The target was a RelE/StbE-family mRNA interferase toxin from a type II toxin-antitoxin system of Candidatus Shapirobacteria, or possibly one domain of that protein.

Target sequence: MKVIFDTKFRKIIKKRFPKSSMVRYQFTNRLKMFIDDPKNDVLKCHKLTGKMAGLNAMSVNGDVRAIYYMKCEDVACFIDIGTHNQVYGK

The binder was a nanobody of 121 residues, numbered here sequentially along the chain and not by an antibody scheme.

Starting design: QVQLQESGGGLVQAGGSLRLSCAASGRLSSDTVTGWFRQAPGKEREFVAAIDWSGSDINYADSVKGRFTISRDNAKNTVYLQMNSLKPEDTAVYYCAAIEYRGVLIVEEYWGQGTQVTVSS

Structure prediction before any mutation:
């Protein structure tokens, strides 16, 4: 799997989860797992429905999710990252 | 290749203080985050504190906030952890780590060998 990051994602992650935060380290480790195999059970990757149809979620930790869409079969584009409330609550 | 060497661990009474040092041999980029993790017997390794190259981006675990202070001296290529008001629960092996980023991705991860901190009651 190849990954790319939306410009908005780069701004969001810098603001919400600075490089010195544990969430940033957790995200990068989960991203390595995703690149290797997005079906890894730890990631809990799944399609979203309703307002977010066409998007997918990857688990970063118990509360934090990263949101992506499939640009093509082997390329994922990450667009948002945050707590459950930040990404699903609006 | 970067090597990290911790120092300053030891035995201390509860309420006491210790200062850990992490000296890096070799060049670390300005995108590097350096910090401390700890591992107590029978527990998973946990985050303690981290600081970026500039010194302006600092984070602490909730369990140490207000008691521990992380700082850096770029001229000496060294990061410090000042540990005050130590508790028996702070007993662990403390590991220094340097995480090198390129944009969002980690490109290098360096770990020290660890230094024992033991807090007696």
């Amino acid at each position: 799997m190849k990954v790319i990051f939306d410009t908005k994602f780069r701004k969001i992650i810098k603001k919400r989860f600075p490089k010195s935060s544990m969430v940033r380290y957790q995200f990068t480790n989960r991203l390595k797992m995703f690149i290797d195999d997005p079906k890894n059970d730890v990631l809990k990757c799944h399609k979203l429905t309703g307002k977010m149809a066409g998007l997918n979620a990857m688990s970063v930790n118990g509360d934090v999710r990263a949101i992506y869409y499939m640009k093509c079969e082997d390329v994922a584009c990450f667009i948002d990252i945050g707590t459950h409330n930040q990404v699903y609550g609006k | 290749q970067v090597q990290l060497q911790e120092s300053g661990g030891g035995l201390v009474q509860a309420g006491g203080s210790l200062r850990l040092s992490c000296a890096a041999s070799g060049r670390l980029s300005s995108d590097t985050v350096t910090g401390w993790f700890r591992q107590a017997p029978g527990k998973e390794r946990e985050f303690v504190a981290a600081i970026d190259w500039s010194g302006s981006d600092i984070n602490y675990a909730d369990s140490v906030k207000g008691r521990f202070t992380i700082s850096r001296d770029n001229a000496k290529n060294t990061v410090y952890l000042q540990m005050n008001s130590l508790k028996p629960e702070d007993t662990a092996v403390y590991y220094c780590a340097a995480i090198e980023y390129r944009g969002v991705l980690i490109v290098e991860e360096y770990w020290g060998q660890g230094t024992q901190v033991t807090v007696s009651s």

The site on the target comprised a loop from P18 to S21, a helical stretch from M22 to K32, and the nearby strand residue F5. The binder's CDR1 and CDR2 met the loop, its framework residues F37 and F47 lay against the start of the helix, and its CDR3 reached across the helix to F5. All structures were modeled, and every effect on binding was predicted, not measured. Each step edited the best design so far, called the reference, and was compared with it.

Step 1 combined D31N in CDR1 with Y101F and E109I in CDR3. According to the prediction, these edits made the binder much worse at holding the target. In the starting design, D31 formed a salt bridge with target K19, Y101 packed against K19 and R24, and E109 paired with K32 while hydrogen bonding to Y25. The variant could not be placed reliably on the target. Removing two carboxylates that faced lysines was a plausible cause, although the edits were not separated. The starting design remained the reference.

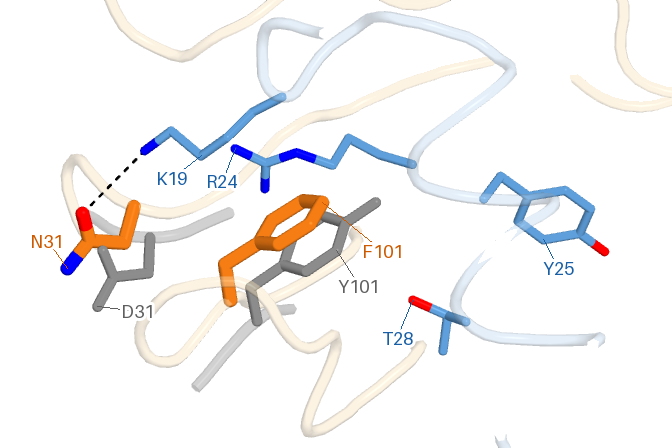
Y101F and D31N near target K19, R24, Y25 and T28, with old side chains in gray, new ones in orange and target residues in blue. In every panel, a dashed line is a polar contact in that particular model; the text follows the consensus of the predictions, so the two can differ.

Step 2 made the CDR2 edit I58E. All told, the variant was predicted to bind about as strongly as the reference. Isoleucine and glutamate alike only grazed target S20, which probably explained why so large a change in chemistry mattered so little. The edit was not kept.

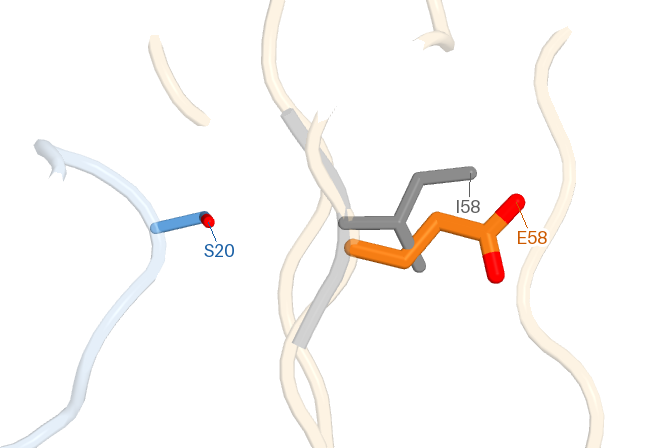
I58E beside target S20.

Step 3 paired A50V in CDR2 with V104S in CDR3, and the prediction was a far worse binder. A50 had rested against target S20, and V104 against the rings of F5 and F27. No dependable pose emerged for the variant. Valine may have crowded the target loop, or the small, polar serine may have been a poor partner for the phenylalanines. Both edits were dropped.

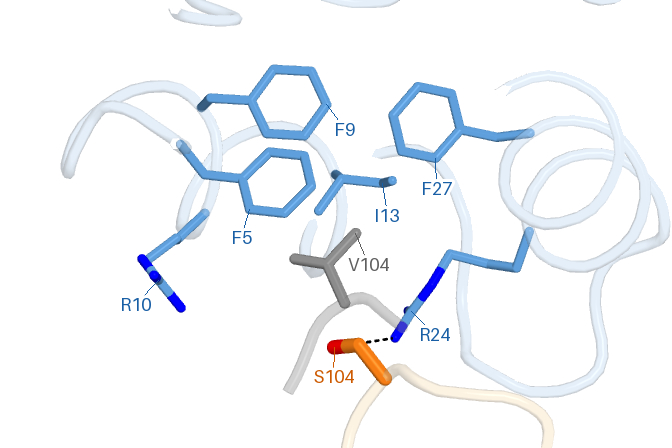
V104S among target F5, F9, R10, I13, R24 and F27.

Step 4 introduced I99L, Y101F and I106F, all in CDR3. The variant's predicted affinity increased greatly. Each new residue kept its predecessor's partners on the target: L99 packed against Y25, F101 against K19 and R24, and F106 against Y25 and T28. In addition, the backbone of F106 hydrogen bonded to T28, the backbones of binder G103 and V104 bonded to R24, and binder L105 reached F27. E109 lost its hydrogen bond and packing with Y25. The new backbone bonds suggested that CDR3 had settled more closely onto the helix, though no single edit could be credited. This variant became the reference.

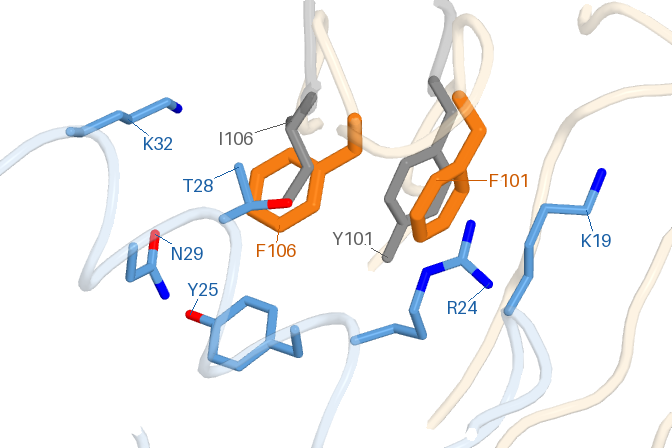
I106F and Y101F with target K19, R24, Y25, T28, N29 and K32.

Step 5 made one edit in each CDR: D31E, D57N and V104L. Next to the reference, the variant was expected to bind about equally well. E31 preserved the salt bridge with target K19. N57 only brushed S20, where aspartate had hydrogen bonded to that serine and to the backbone of K19 and S20. The longer L104 kept target F5 and I13, left F27, and reached F9, R10 and K14. The backbone bonds from binder G103 and F106 disappeared. Gains and losses may have canceled, and the reference was unchanged.

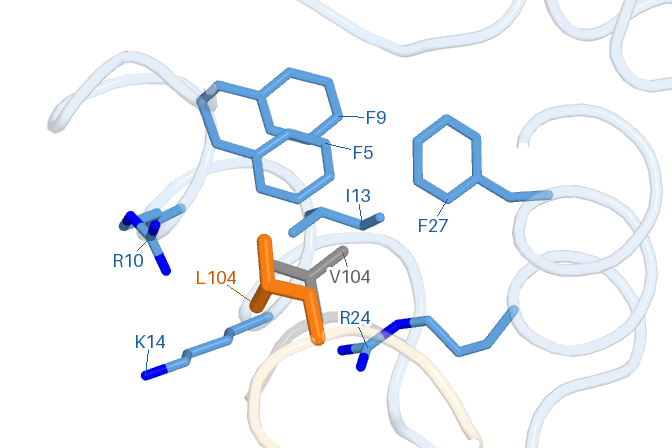
V104L among target F5, F9, R10, I13, K14, R24 and F27.

Step 6 combined G103T, L105A and E109Y in CDR3. The modeling indicated a much weaker hold on the target. In the reference, G103 bonded to target R24 through its backbone, L105 packed against F5, F27, T28 and L31, and E109 lay at the fringe of Y25 and K32. The variant had no reliable pose. Threonine restricts a backbone that glycine leaves flexible, and alanine removes most of leucine's nonpolar surface, but any of the three edits could have been responsible. None was retained.

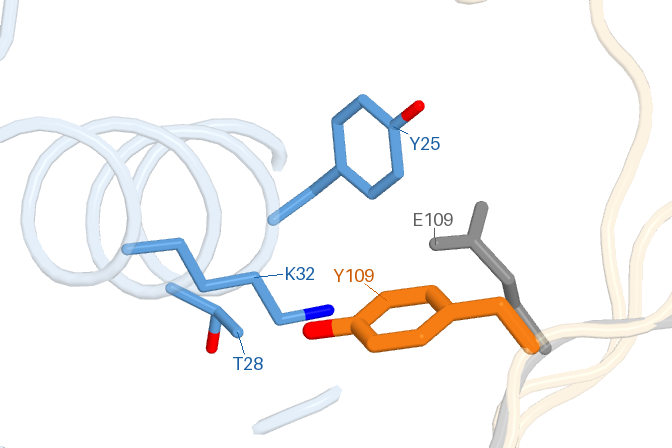
E109Y near target Y25, T28 and K32, with the variant laid onto the earlier design's pose.

Step 7 tested E109Y alone. Overall, the variant was predicted to bind far more weakly. It too lacked a trustworthy pose, a result that the glutamate's marginal contacts with target Y25 and K32 did not explain. A negative charge near K32 may have mattered even without a steady salt bridge. This edit was sufficient for a loss like that of step 6, which therefore said little about G103T or L105A. E109 stayed.

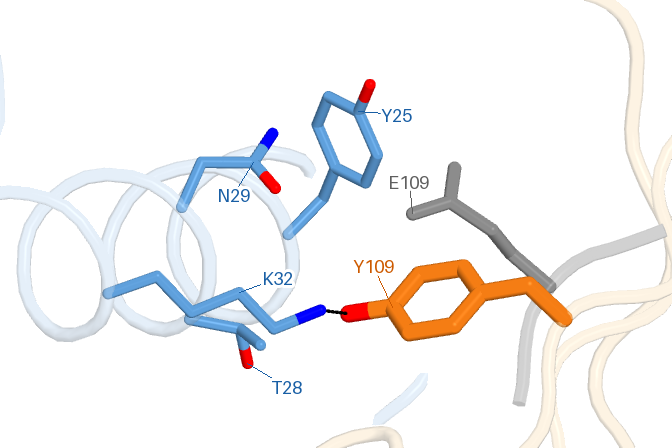
E109Y near target Y25, T28, N29 and K32.

Step 8 joined V33A in CDR1 to the reversion L99I, giving a much worse binder in the prediction. Valine had packed against target K19 and S20, whereas alanine reached only K19. Residue 99 still packed against Y25. Elsewhere, binder D57 lost its bonds to the backbone of K19 and S20, and V104 lost its backbone bond to R24. The grip on both loop and helix thus appeared to loosen, and the pair was discarded.

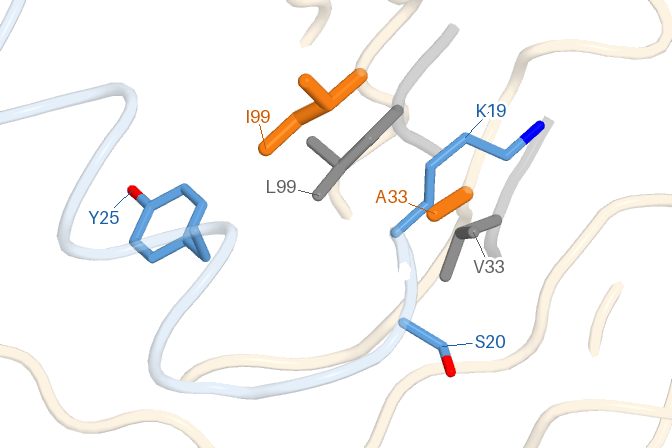
V33A and L99I with target K19, S20 and Y25.

Step 9 made the CDR2 edit D57Y. The variant's computed affinity decreased. Tyrosine packed against target P18 and bonded to S20 through its own backbone, but it gave up the aspartate's side-chain hydrogen bonds to the loop. A compact polar group seemed to suit this spot better than a bulky ring, consistent with the tolerance of asparagine in the combination of step 5. D57 was retained.

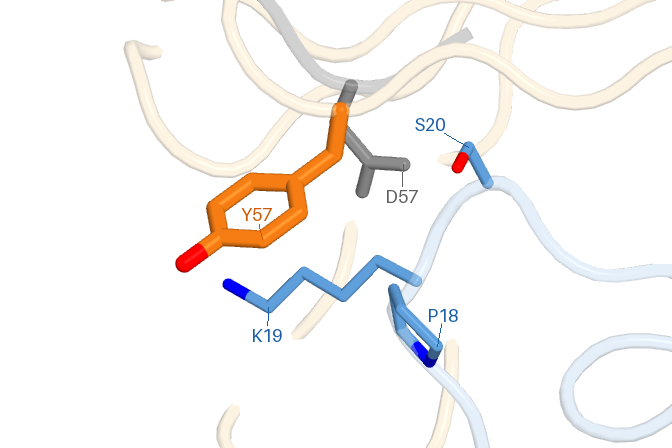
D57Y beside target P18, K19 and S20.

Step 10 combined V33N, L99F and F106M. Compared with the reference, the variant was expected to bind much worse. V33 had packed against target K19 and S20, L99 against Y25, and F106 against Y25 and T28. The edits made the first polar, enlarged the second and exchanged the ring of the third for a flexible chain. Without a credible pose, these effects could not be told apart, and the reference stood.

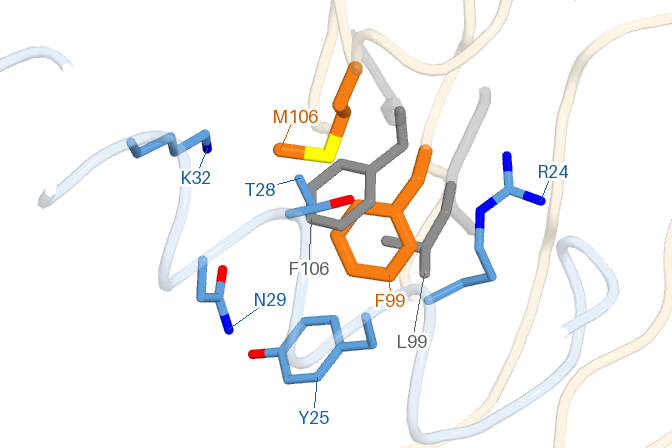
F106M and L99F near target R24, Y25, T28, N29 and K32.

Step 11 made the single edit V33T. According to the prediction, it left the binder worse at holding the target. Threonine, close to valine in shape, still packed against target K19 and S20. However, binder D57 lost its bond to the S20 backbone and came to lie against P18. Since threonine has a hydroxyl in place of one methyl, the position appeared to favor a fully nonpolar side chain of valine's size, in keeping with the alanine and asparagine variants. V33 stayed.

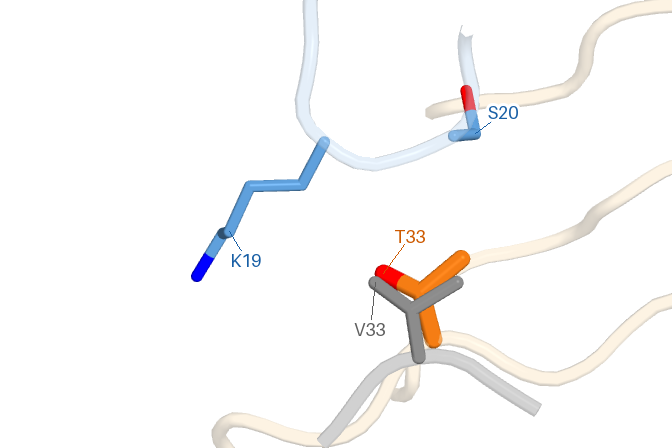
V33T against target K19 and S20.

Step 12 paired I58V with N59R in CDR2. Taken together, the edits were predicted to weaken binding. Residue 58 remained barely in reach of target S20. R59 kept the asparagine's hydrogen bond and packing with S20 but lost S21. Binder D57 lost its bonds to the backbone of K19 and S20, while F106 gained a contact with N29. Because position 58 had tolerated glutamate, the long, charged arginine was the likelier cause, though it was not tested alone. Neither edit was kept.

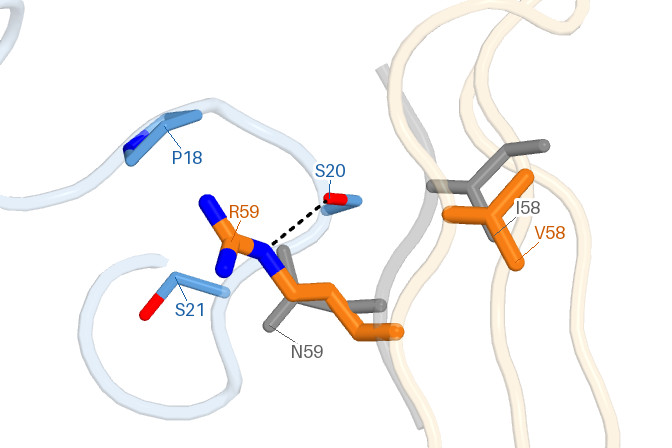
N59R and I58V near target P18, S20 and S21.

Step 13 made the CDR3 edit L105I, and the predicted result was a better binder. Isoleucine kept the packing against target F27, T28 and L31 but no longer reached F5. Binder F37 also lost contact with M22, and G103 lost its backbone bond to R24. These losses did not explain the improvement. Isoleucine branches closer to the backbone and may have steadied the loop. The variant became the reference.

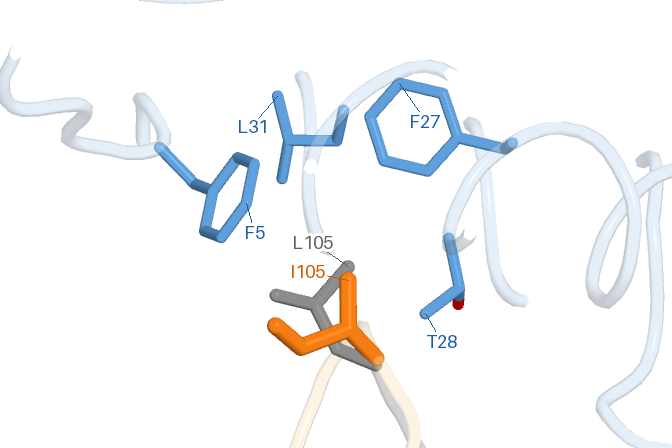
L105I among target F5, F27, T28 and L31.

Step 14 introduced T34S in CDR1. The variant's predicted affinity was essentially maintained. Neither residue made lasting contact with the target, so removing a methyl group presumably left the interface undisturbed. The edit was not carried forward.

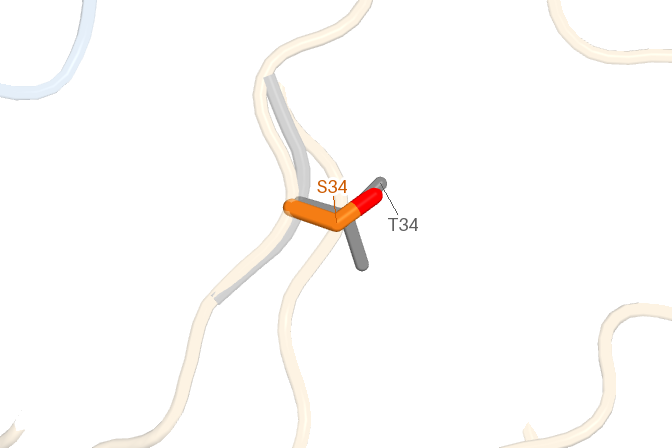
T34S, with no target residue close enough to be drawn.

Step 15 made the CDR3 edit F106H. Relative to the reference, the variant bound far worse in the modeling. Phenylalanine had packed against target Y25 and T28 and formed a backbone bond to T28, whereas histidine only skimmed T28. Binder F37 lost Y25, I105 lost F27, and V104 lost its bond to R24. New contacts from binder N59 to the S20 backbone, L99 to M22 and F101 to Y25 did not compensate. A smaller, more polar ring apparently could not anchor CDR3 on the helix, and F106 stayed.

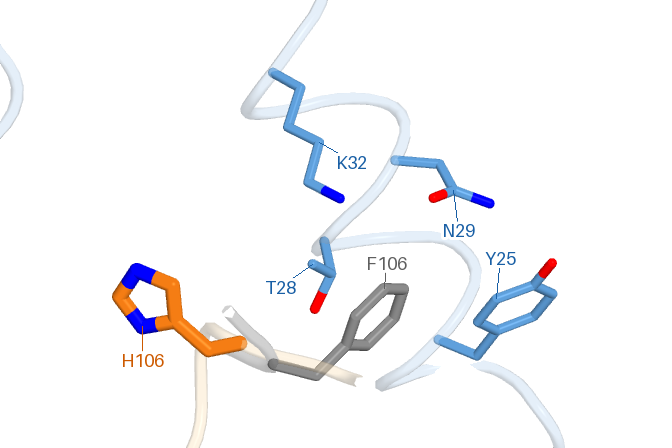
F106H near target Y25, T28, N29 and K32.

Step 16 combined N59Q in CDR2 with E100R in CDR3. By the prediction, the pair made the binder better at holding the target. Q59 still packed against target S20 and S21 but lost the hydrogen bond to S20, and residue 100 made no steady contact in either form. Elsewhere, the backbones of binder D52 and G103 gained bonds to S20 and R24, respectively, and E109 regained its bond to Y25, while I105 lost L31. The benefit therefore seemed indirect and could not be assigned to either edit. Both were kept.

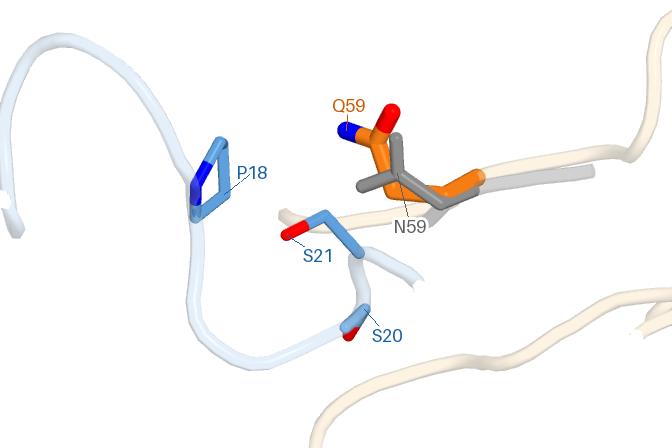
N59Q beside target P18, S20 and S21.

This variant was the best design overall. It carried N59Q, I99L, E100R, Y101F, L105I and I106F, had a confidently modeled interface, and was predicted to bind far better than the starting design.

Final design: QVQLQESGGGLVQAGGSLRLSCAASGRLSSDTVTGWFRQAPGKEREFVAAIDWSGSDIQYADSVKGRFTISRDNAKNTVYLQMNSLKPEDTAVYYCAALRFRGVIFVEEYWGQGTQVTVSS

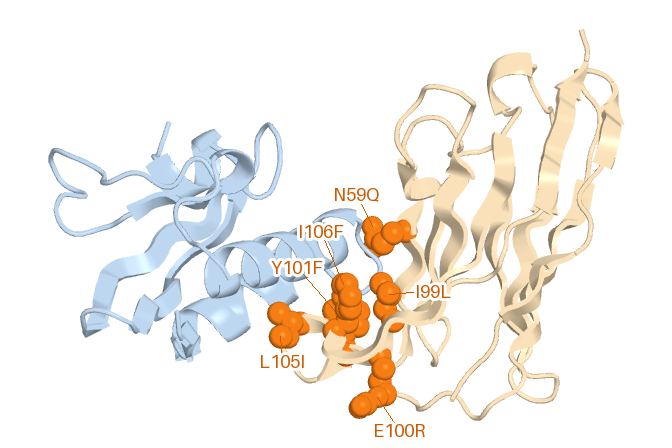
The whole final complex, with the target in pale blue, the binder in pale orange and the side chains that differ from the start as orange spheres.

The predictions favored a binder that held both the target's loop and its helix. At the loop around target K19 and S20, they favored nonpolar valine at binder position 33 and a compact hydrogen-bonding residue such as aspartate at 57. The best design also had alanine at 50 and glutamine at 59, while positions 34 and 58 tolerated the single edits tried.

On the helix, the predictions favored hydrophobic CDR3 side chains backed by main-chain hydrogen bonds to target R24 and T28. Binder F106 covered Y25 and T28, and I105 lay against F27 and T28. L99 and F101, whose separate contributions were unknown, packed against Y25 and against K19 and R24, respectively, and V104 met F5, I13 and F27. Framework residues F37 and W111 on Y25, and F47 on M22, completed the patch, with glutamate favored at 109 along its edge. The clearest things to avoid were polar replacements for V33 or F106 and tyrosine at 57 or 109, each of which weakened predicted binding when tested alone.